# Substitutions in a nanobody against a type 1 pili tip component

The surface covered by the nanobody on its target, a type 1 pili tip component, comprised two helical patches and the loops and short strands between them. It presented exposed backbone groups, several acidic side chains and a few aromatic and aliphatic ones.

Target sequence: MKISELVSQWQSSAGEPRTDQSYAVQLPIYDAAKIEALAEMFPGLTRERIITDLLACALDELASSFSYQPGEEVAGYDDLGDPMYADTGLTPRFQELTKGYANKLKSGD

Starting nanobody sequence: QLQLVESGGGLVQAGGSMRLSCAASRNINNYQLGWHRQAPGKQRELVAKIMGYYTIYADSVKGRFTISRDNTKNTVYLQMNSLKVEDTAVYYCAAFHVYEGVRYWGQGTQVTVSS

This is the structural model for those sequences.
């Protein structure tokens, strides 16, 4: 691998920022046992990486489970010019709160 | 990436019925789902769209076609009744993610209505 390719890889994988704040949790024994098993089965993965990757996937899946509930108000138009109705489900509030907390966590609040 | 796979097309006589299916590779809860078609030499046109409780049909298919979805199977359907020769086209499944603003298309399935 050339050094120019390595720097490019670092820039693209420098990763999303992490909080200064840690979240101390005591896991159910069976969940913790699965994490230990995965770390042994895949010795290149740290327990931290296993936990953070699994949590990211679970949060994405949870967010996707909030069904779009179209209301009566047109909130915009799609790429073909068809109306898009405002979502009356959980997603707008979840996204708003997530954005707000992301801004606080980036600033150290 | 959402993958969409259509099935159920083929040859049918005028006046007949056919049901198209479109299987999605993941849940479809936040997608505006629909069917489009493209006849030879024509532009792709909307046939039917479903999002939650709302359905929209092209005037040419109202009363003959019914769109439906089964979220437990991540599948959208198009029931086509009283088929006419002018319904001959390649039918495409479409899904538009209401938050990401990205549209996904299937590969299409041929429907041919013979007189």
């Amino acid at each position: 691998m050339k050094i120019s390719e390595l720097v490019s890889q670092w820039q693209s994988s420098a990763g999303e920022p992490r909080t200064d704040q840690s979240y101390a949790v005591q896991l159910p024994i069976y969940d913790a046992a699965k994490i230990e098993a995965l770390a042994e089965m895949f010795p290149g993965l740290t327990r931290e990486r296993i936990i953070t990757d699994l949590l990211a996937c679970a949060l994405d899946e949870l967010a996707s489970s909030f069904s779009y509930q179209p209301g009566e108000e047109v909130a915009g138009y799609d790429d073909l010019g068809d109306p898009m109705y405002a979502d009356t489900g959980l997603t707008p509030r979840f996204q708003e709160l997530t954005k707000g907390y992301a801004n606080k966590l980036k600033s150290g609040d | 990436q959402l993958q969409l796979v259509e099935s159920g097309g083929g040859l049918v006589q005028a006046g007949g019925s056919m049901r198209l299916s479109c299987a999605a590779s993941r849940n479809i809860n936040n997608y505006q789902l629909g069917w489009h078609r493209q006849a030879p030499g024509k532009q792709r046109e909307l046939v039917a769209k479903i999002m939650g409780y709302y359905t929209i049909y092209a005037d040419s298919v109202k009363g003959r076609f019914t769109i439906s979805r089964d979220n437990t199977k991540n599948t959208v359907y198009l029931q086509m009744n009283s088929l006419k020769v002018e319904d001959t086209a390649v039918y495409y499944c479409a899904a538009f993610h209401v938050y990401e603003g990205v549209r996904y298309w299937g590969q299409g399935t041929q429907v041919t209505v013979s007189s």

All structures and binding outcomes described here were computed, and none came from an assay. Numbering is sequential along each chain and follows no antibody scheme. Each round was built on, and compared with, the working design, meaning the best variant up to that point.

## Round 1: N30Q

In the binder's CDR1, N30 hydrogen-bonded to the backbone of target S64, F66 and Y68. Once N30Q was made, the predicted interaction was strengthened, and the variant became the working design.

Q30 bonded to the backbone of target A63 and F66 and to T91, and rested against S64. Binder N29 also gained contacts with target S65. The extra methylene probably let the amide bridge the two helical patches.

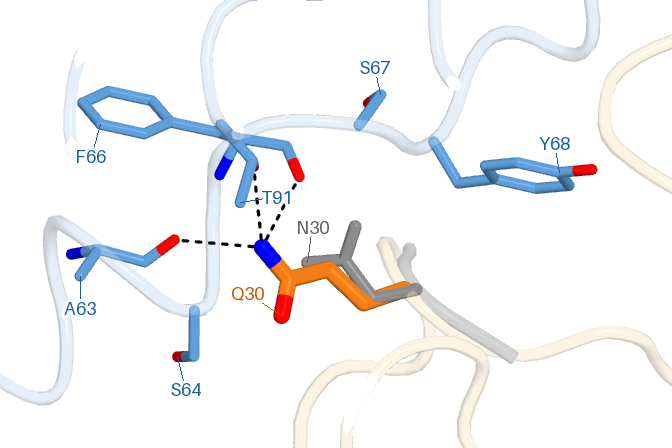
N30Q, with the old side chain in gray, the new one in orange and target residues, including A63, F66 and T91, in blue. In every panel, a dashed line is a polar contact in that particular model; the description keeps to bonds found in a majority of the models.

## Round 2: Y54R and R103E

Binder Y54 in CDR2 lay against target P70, while R103 in CDR3 formed salt bridges with target D78 and D79 and contacted L80. As a result of Y54R and R103E, predicted affinity was lost, and the pair was set aside.

R54 contacted target P70 and Y85 and bonded to the G71 backbone, whereas E103 only grazed L80. Placing a negative charge near two aspartates was the likelier cause, although the substitutions were not separated.

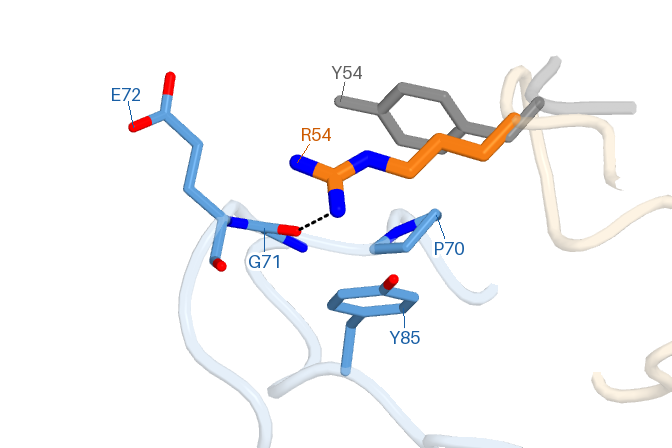
Y54R beside target P70, G71, E72 and Y85.

## Round 3: G52F

G52 in CDR2 made only marginal contact with target Y68 and P70. For G52F, the predicted outcome was a large loss of affinity, and glycine was kept.

F52 settled against both residues, but binder Y54 lost its packing with target P70, as did binder Y99 with target Q95. The ring may have acted as a wedge where there was little room.

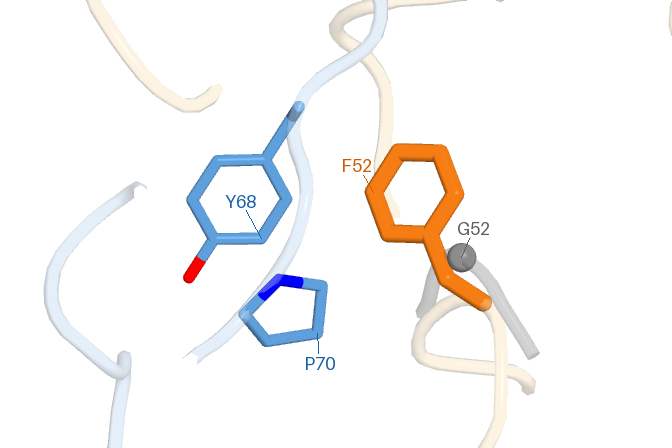
G52F beside target Y68 and P70.

## Round 4: G52S and V98P

Binder G52 skimmed target Y68 and P70, and V98 in CDR3 sat against target Y68 and M84. When G52S and V98P were evaluated together, the result was predicted to be a far looser binder than the working design and was dropped.

The complex could not be modelled reliably, so no contacts explained the result. Both substitutions restrict backbone geometry, and either might have distorted its loop.

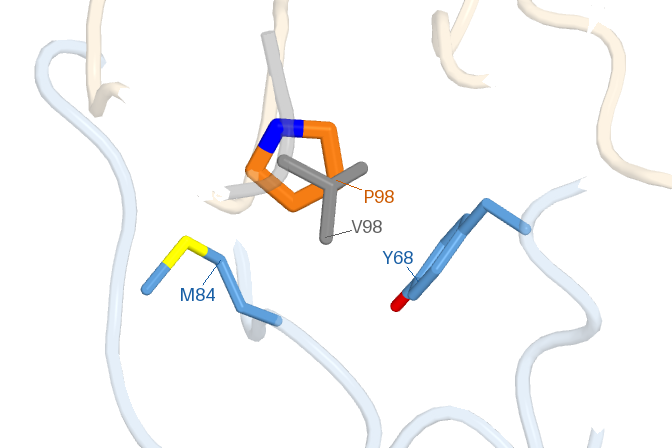
V98P with target Y68 and M84.

## Round 5: R103D

Binder R103 paired with target D78 and D79 and lay along L80. As for R103D, the nanobody ended up binding far worse in the prediction, and arginine stayed.

No dependable bound arrangement emerged. Lost salt bridges and repulsion between carboxylates offered a plausible explanation, in line with round 2.

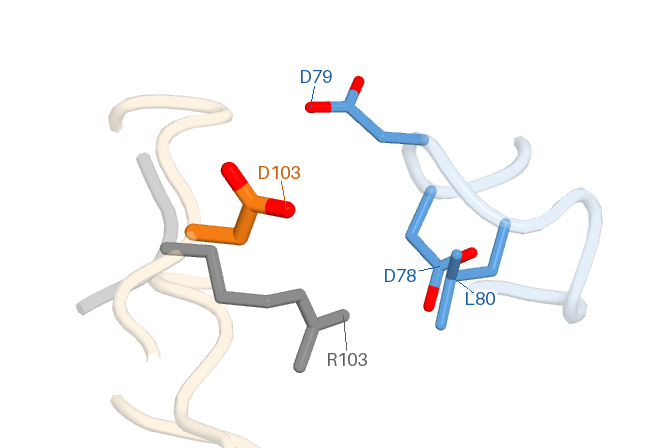
R103D with target D78, D79 and L80.

## Round 6: Q30I and V98P

Binder Q30 hydrogen-bonded to target A63, F66 and T91, and binder V98 touched target Y68 and M84. Once Q30I and V98P were made, the modelled interaction was undermined, and neither was retained.

I30 contacted target S64 and T91 and formed a main-chain bond with S64, but the amide's bonds were gone. P98 kept only Y68. Either loss may have outweighed new contacts elsewhere, including a salt bridge from binder R26 to target D60.

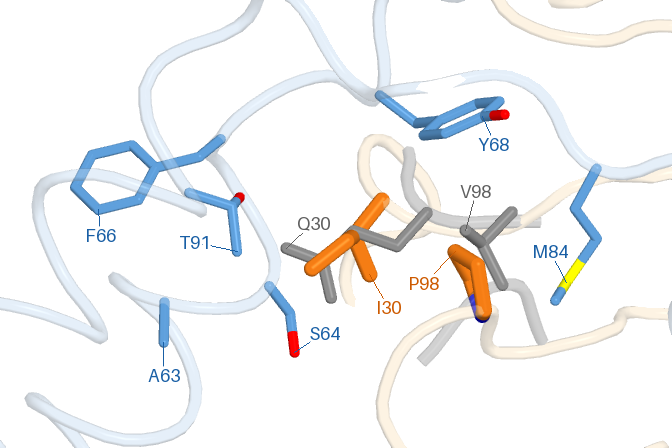
Q30I and V98P among target A63, S64, F66, Y68, M84 and T91.

## Round 7: F96R

F96 in CDR3 lay across target D78, D79 and M84. As a result of F96R, computed affinity was neither appreciably gained nor lost, and the working design stood.

R96 touched only D78, while binder R103 lost its salt bridge to that residue and its packing with target D79 and L80. A second positive charge near the acidic patch may have compensated, but the contacts alone did not explain the tie.

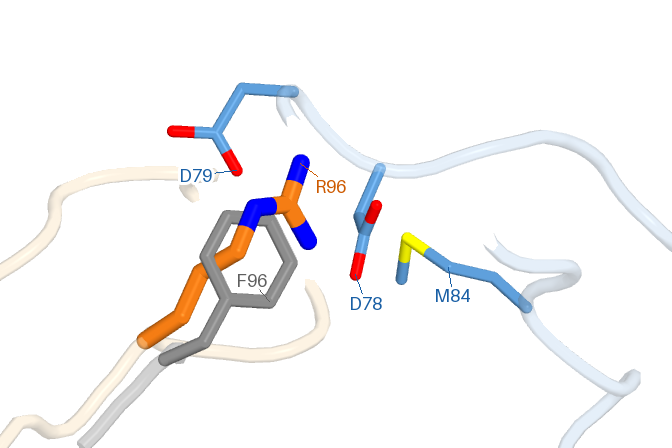
F96R beside target D78, D79 and M84.

## Round 8: N29Q and V98T

N29 in CDR1 bonded to the backbone of target S65 and Y68 and touched S67, while binder V98 met target Y68 and M84. For N29Q with V98T, the predicted outcome was a large loss of affinity, and both were discarded.

The binder could not be placed with confidence. A longer amide might have fitted poorly at position 29, or a hydroxyl might have been unfavorable at the nonpolar contact of position 98.

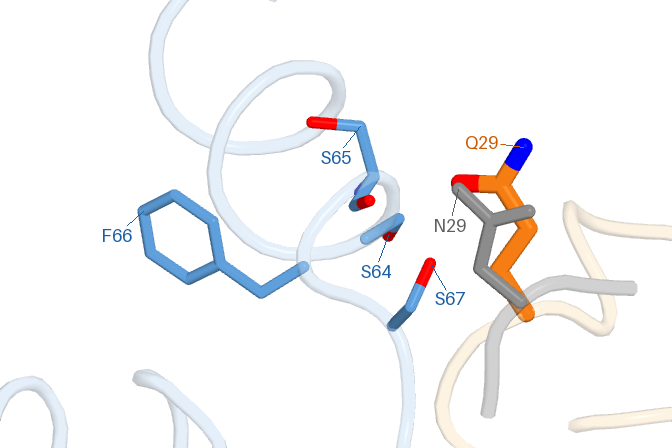
N29Q with target S64, S65, F66 and S67.

## Round 9: Y99T

Y99 in CDR3 hydrogen-bonded to target D87 and packed against D87, T91 and Q95. When Y99T was evaluated, it gave a far looser predicted binder than the working design, so tyrosine remained.

T99 touched only target P92. Contacts shifted elsewhere too: binder R26 gained a salt bridge with target D60, while binder Q30 lost its bond to target F66. Threonine was probably too short to replace the ring and its distant hydroxyl.

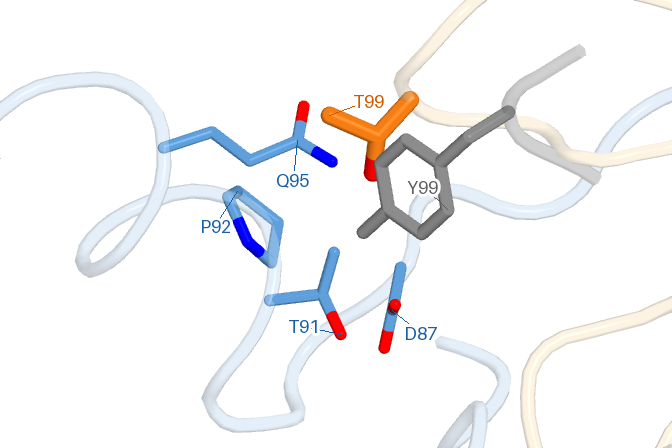
Y99T beside target D87, T91, P92 and Q95.

## Round 10: Y53L and R103T

Y53 in CDR2 only brushed target P70, whereas binder R103 engaged target D78, D79 and L80. As for Y53L with R103T, the nanobody ended up with worse predicted binding, and the pair was not carried forward.

L53 had no persistent target contact. T103 hydrogen-bonded to target D79, and binder K49 and W105 gained packing with target D82 and L80, respectively. These contacts probably fell short of two salt bridges, though Y53L may have contributed.

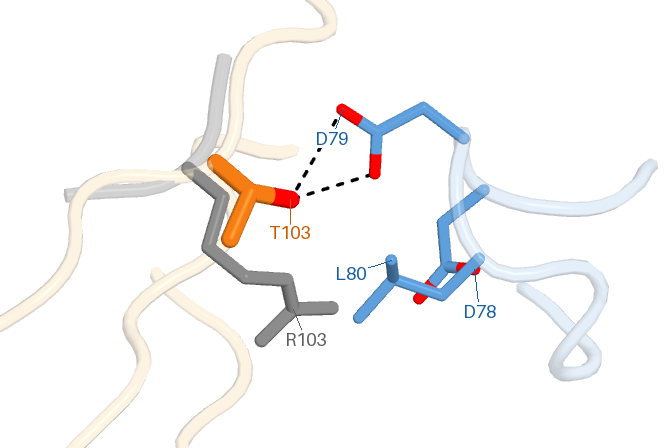
R103T beside target D78, D79 and L80.

## Round 11: Y53A and Y54R

Binder Y53 lay at the fringe of target P70, and Y54 rested against that proline. Once Y53A and Y54R were made, the computed interaction was strengthened, and both entered the working design.

A53 made no lasting contact. R54 kept the P70 packing, bonded to the backbone of target P70 and G71, and formed a salt bridge with E72. Arginine's charge and multiple donors plausibly suited this loop, although its effect was not isolated from that of Y53A. The result also pointed toward R103E as the liability in round 2.

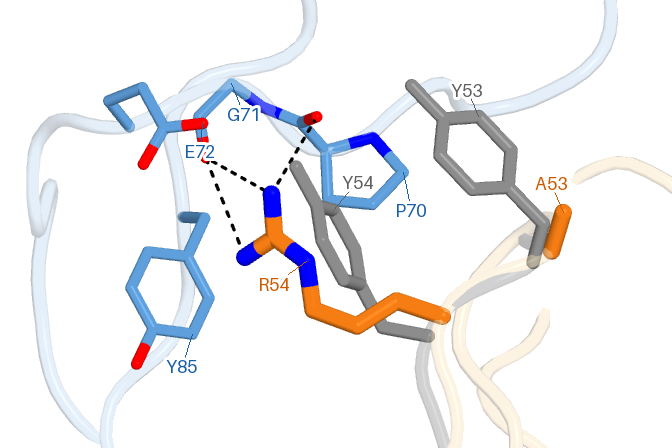
Y53A and Y54R with target P70, G71, E72 and Y85.

## Round 12: Q32N

Q32 in CDR1 had hydrogen-bonded to target D78 in the starting design, but now only skirted Y68, D78 and M84. As a result of Q32N, predicted affinity was gained, and the substitution joined the working design.

N32 retained just a faint contact with target Y68, so no new interaction accounted for the gain. The shorter side chain may have relieved crowding.

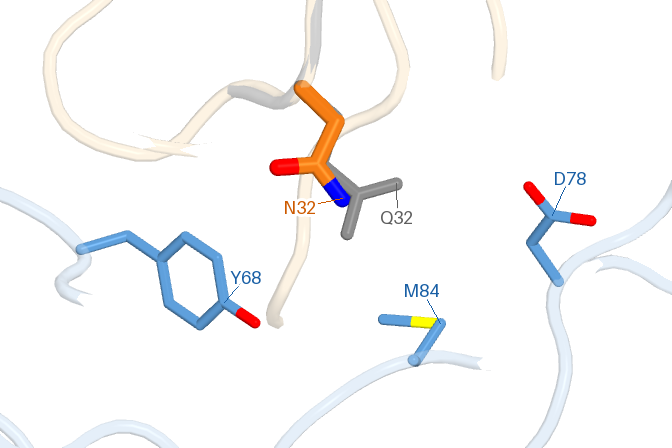
Q32N near target Y68, D78 and M84.

## Round 13: V98P

Binder V98 still contacted target Y68 and M84. For V98P alone, the predicted outcome was a loss of affinity, and valine was kept.

P98 held Y68 but lost M84, while binder N32 gained packing with target Y68. Valine's branched side chain apparently spanned the two residues better, and proline may also have strained CDR3. It could therefore have contributed to the losses in rounds 4 and 6.

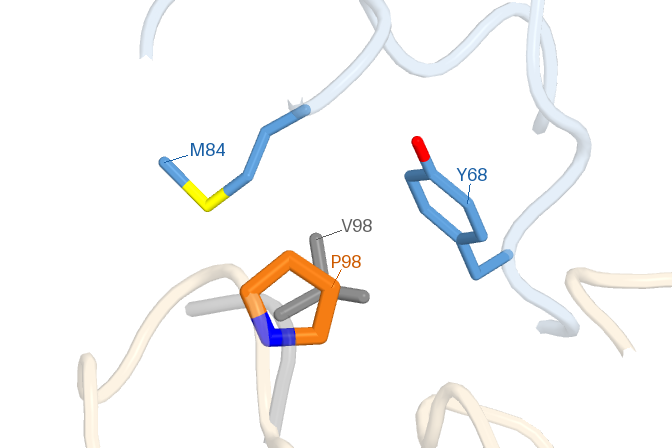
V98P beside target Y68 and M84.

## Round 14: R103L

Binder R103 combined salt bridges to target D78 and D79 with packing against D79 and L80. When R103L was evaluated, the variant was predicted to be a looser binder than the working design and was set aside.

L103 preserved only the L80 contact, and binder K49 gained a salt bridge with target D78. Across the series, neutral and acidic replacements alike accompanied losses, suggesting that this position depended on positive charge.

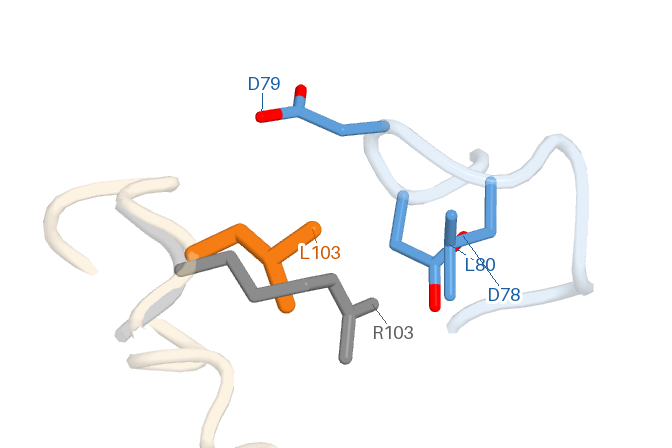
R103L beside target D78, D79 and L80.

## Round 15: F96L

The ring of binder F96 covered target D78, D79 and M84. As for F96L, the nanobody was expected to bind about as well as before, and phenylalanine stayed.

L96 retained the D78 and M84 contacts. Together with F96R, this suggested that a sizeable side chain sufficed here without being aromatic.

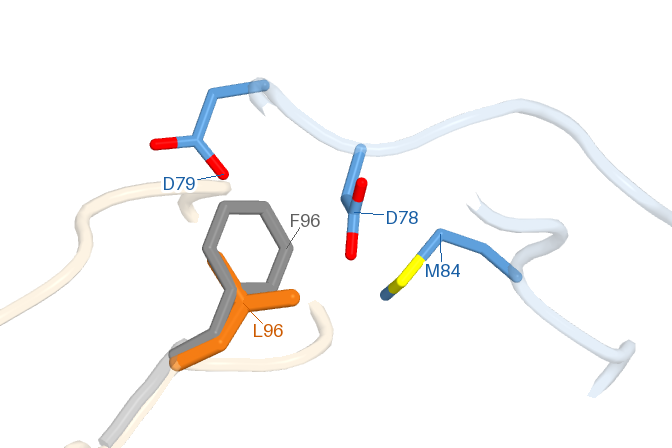
F96L beside target D78, D79 and M84.

## Round 16: N32P and Y99W

Binder N32 lightly touched target Y68, while binder Y99 bonded to target D87 and lay against T91 and Q95. Once N32P and Y99W were made, the predicted interaction was severely undermined, and neither was adopted.

P32 packed against target Y68. W99 contacted target P92 and Q95 but not D87, and binder Q30 lost its bonds to the target backbone. As with Y99T, losing the tyrosine hydroxyl may have mattered, though proline could also have disturbed CDR1.

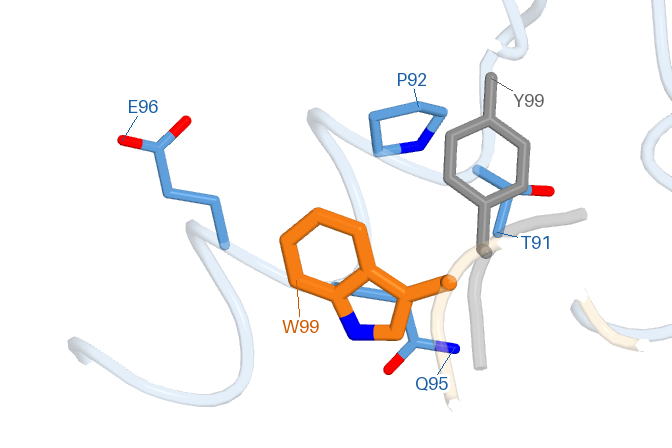
Y99W with target T91, P92, Q95 and E96, the old binder superposed on the new pose.

## Round 17: N29I and Y99S

Binder N29 bonded to the backbone of target S65 and Y68, and binder Y99 engaged target D87, T91 and Q95. As a result of N29I and Y99S, much predicted affinity was lost, and the working design was unchanged.

I29 kept the main-chain bond to Y68 and touched target S65 and S67, but lost the S65 hydrogen bond. S99 scarcely reached T91 and Q95. Binder R54 exchanged its contacts with target P70 for a salt bridge to E72. Removal of the tyrosine was a likely cause, given round 9, but the share of N29I was unresolved.

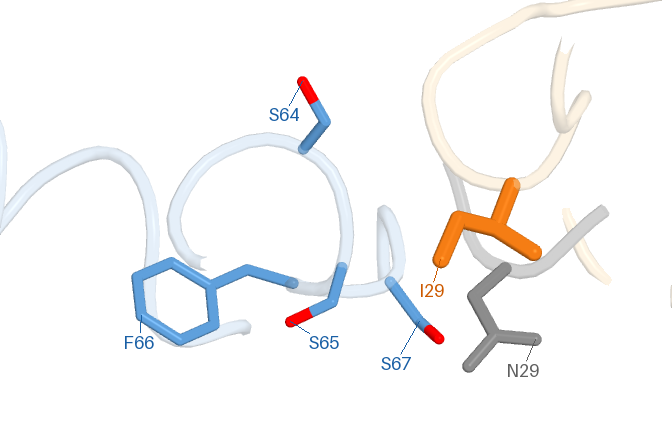
N29I beside target S64, S65, F66 and S67.

## The design with N30Q, Q32N, Y53A and Y54R

The best variant overall was the working design from round 12. It was predicted to bind far better than the starting nanobody, and its interface was modelled with confidence.

Final sequence: QLQLVESGGGLVQAGGSMRLSCAASRNINQYNLGWHRQAPGKQRELVAKIMGARTIYADSVKGRFTISRDNTKNTVYLQMNSLKVEDTAVYYCAAFHVYEGVRYWGQGTQVTVSS

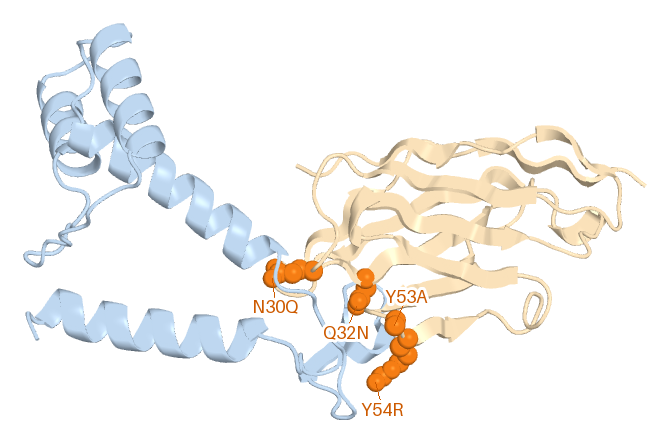
The whole final complex, with the target in pale blue, the binder in pale orange and the side chains that differ from the start as orange spheres.

## What the predictions favored

In CDR1, the predictions favored amides of suitable length. Glutamine at binder position 30 reached the backbone of target A63 and F66 as well as T91, while binder N27 and N29 bonded to target S64 and S65, respectively. Asparagine was preferred to glutamine at position 32, for reasons the contacts left unclear.

In CDR2, they favored glycine at 52 and alanine at 53 paired with arginine at 54. That arginine bonded to the backbone of target P70 and G71, although its salt bridge with E72 was absent from the final model. Binder K49 paired with target D82 and binder M51 contacted target Y85, but neither was varied.

In CDR3, they favored valine at 98 against target Y68 and M84, tyrosine at 99 to reach target D87, and arginine at 103 facing target D78 and D79. Position 96 accepted phenylalanine, leucine or arginine about equally. The changes to avoid, according to the predictions, were bulk at binder position 52, proline at 98, replacement of the tyrosine at 99, and removal or reversal of the positive charge at 103.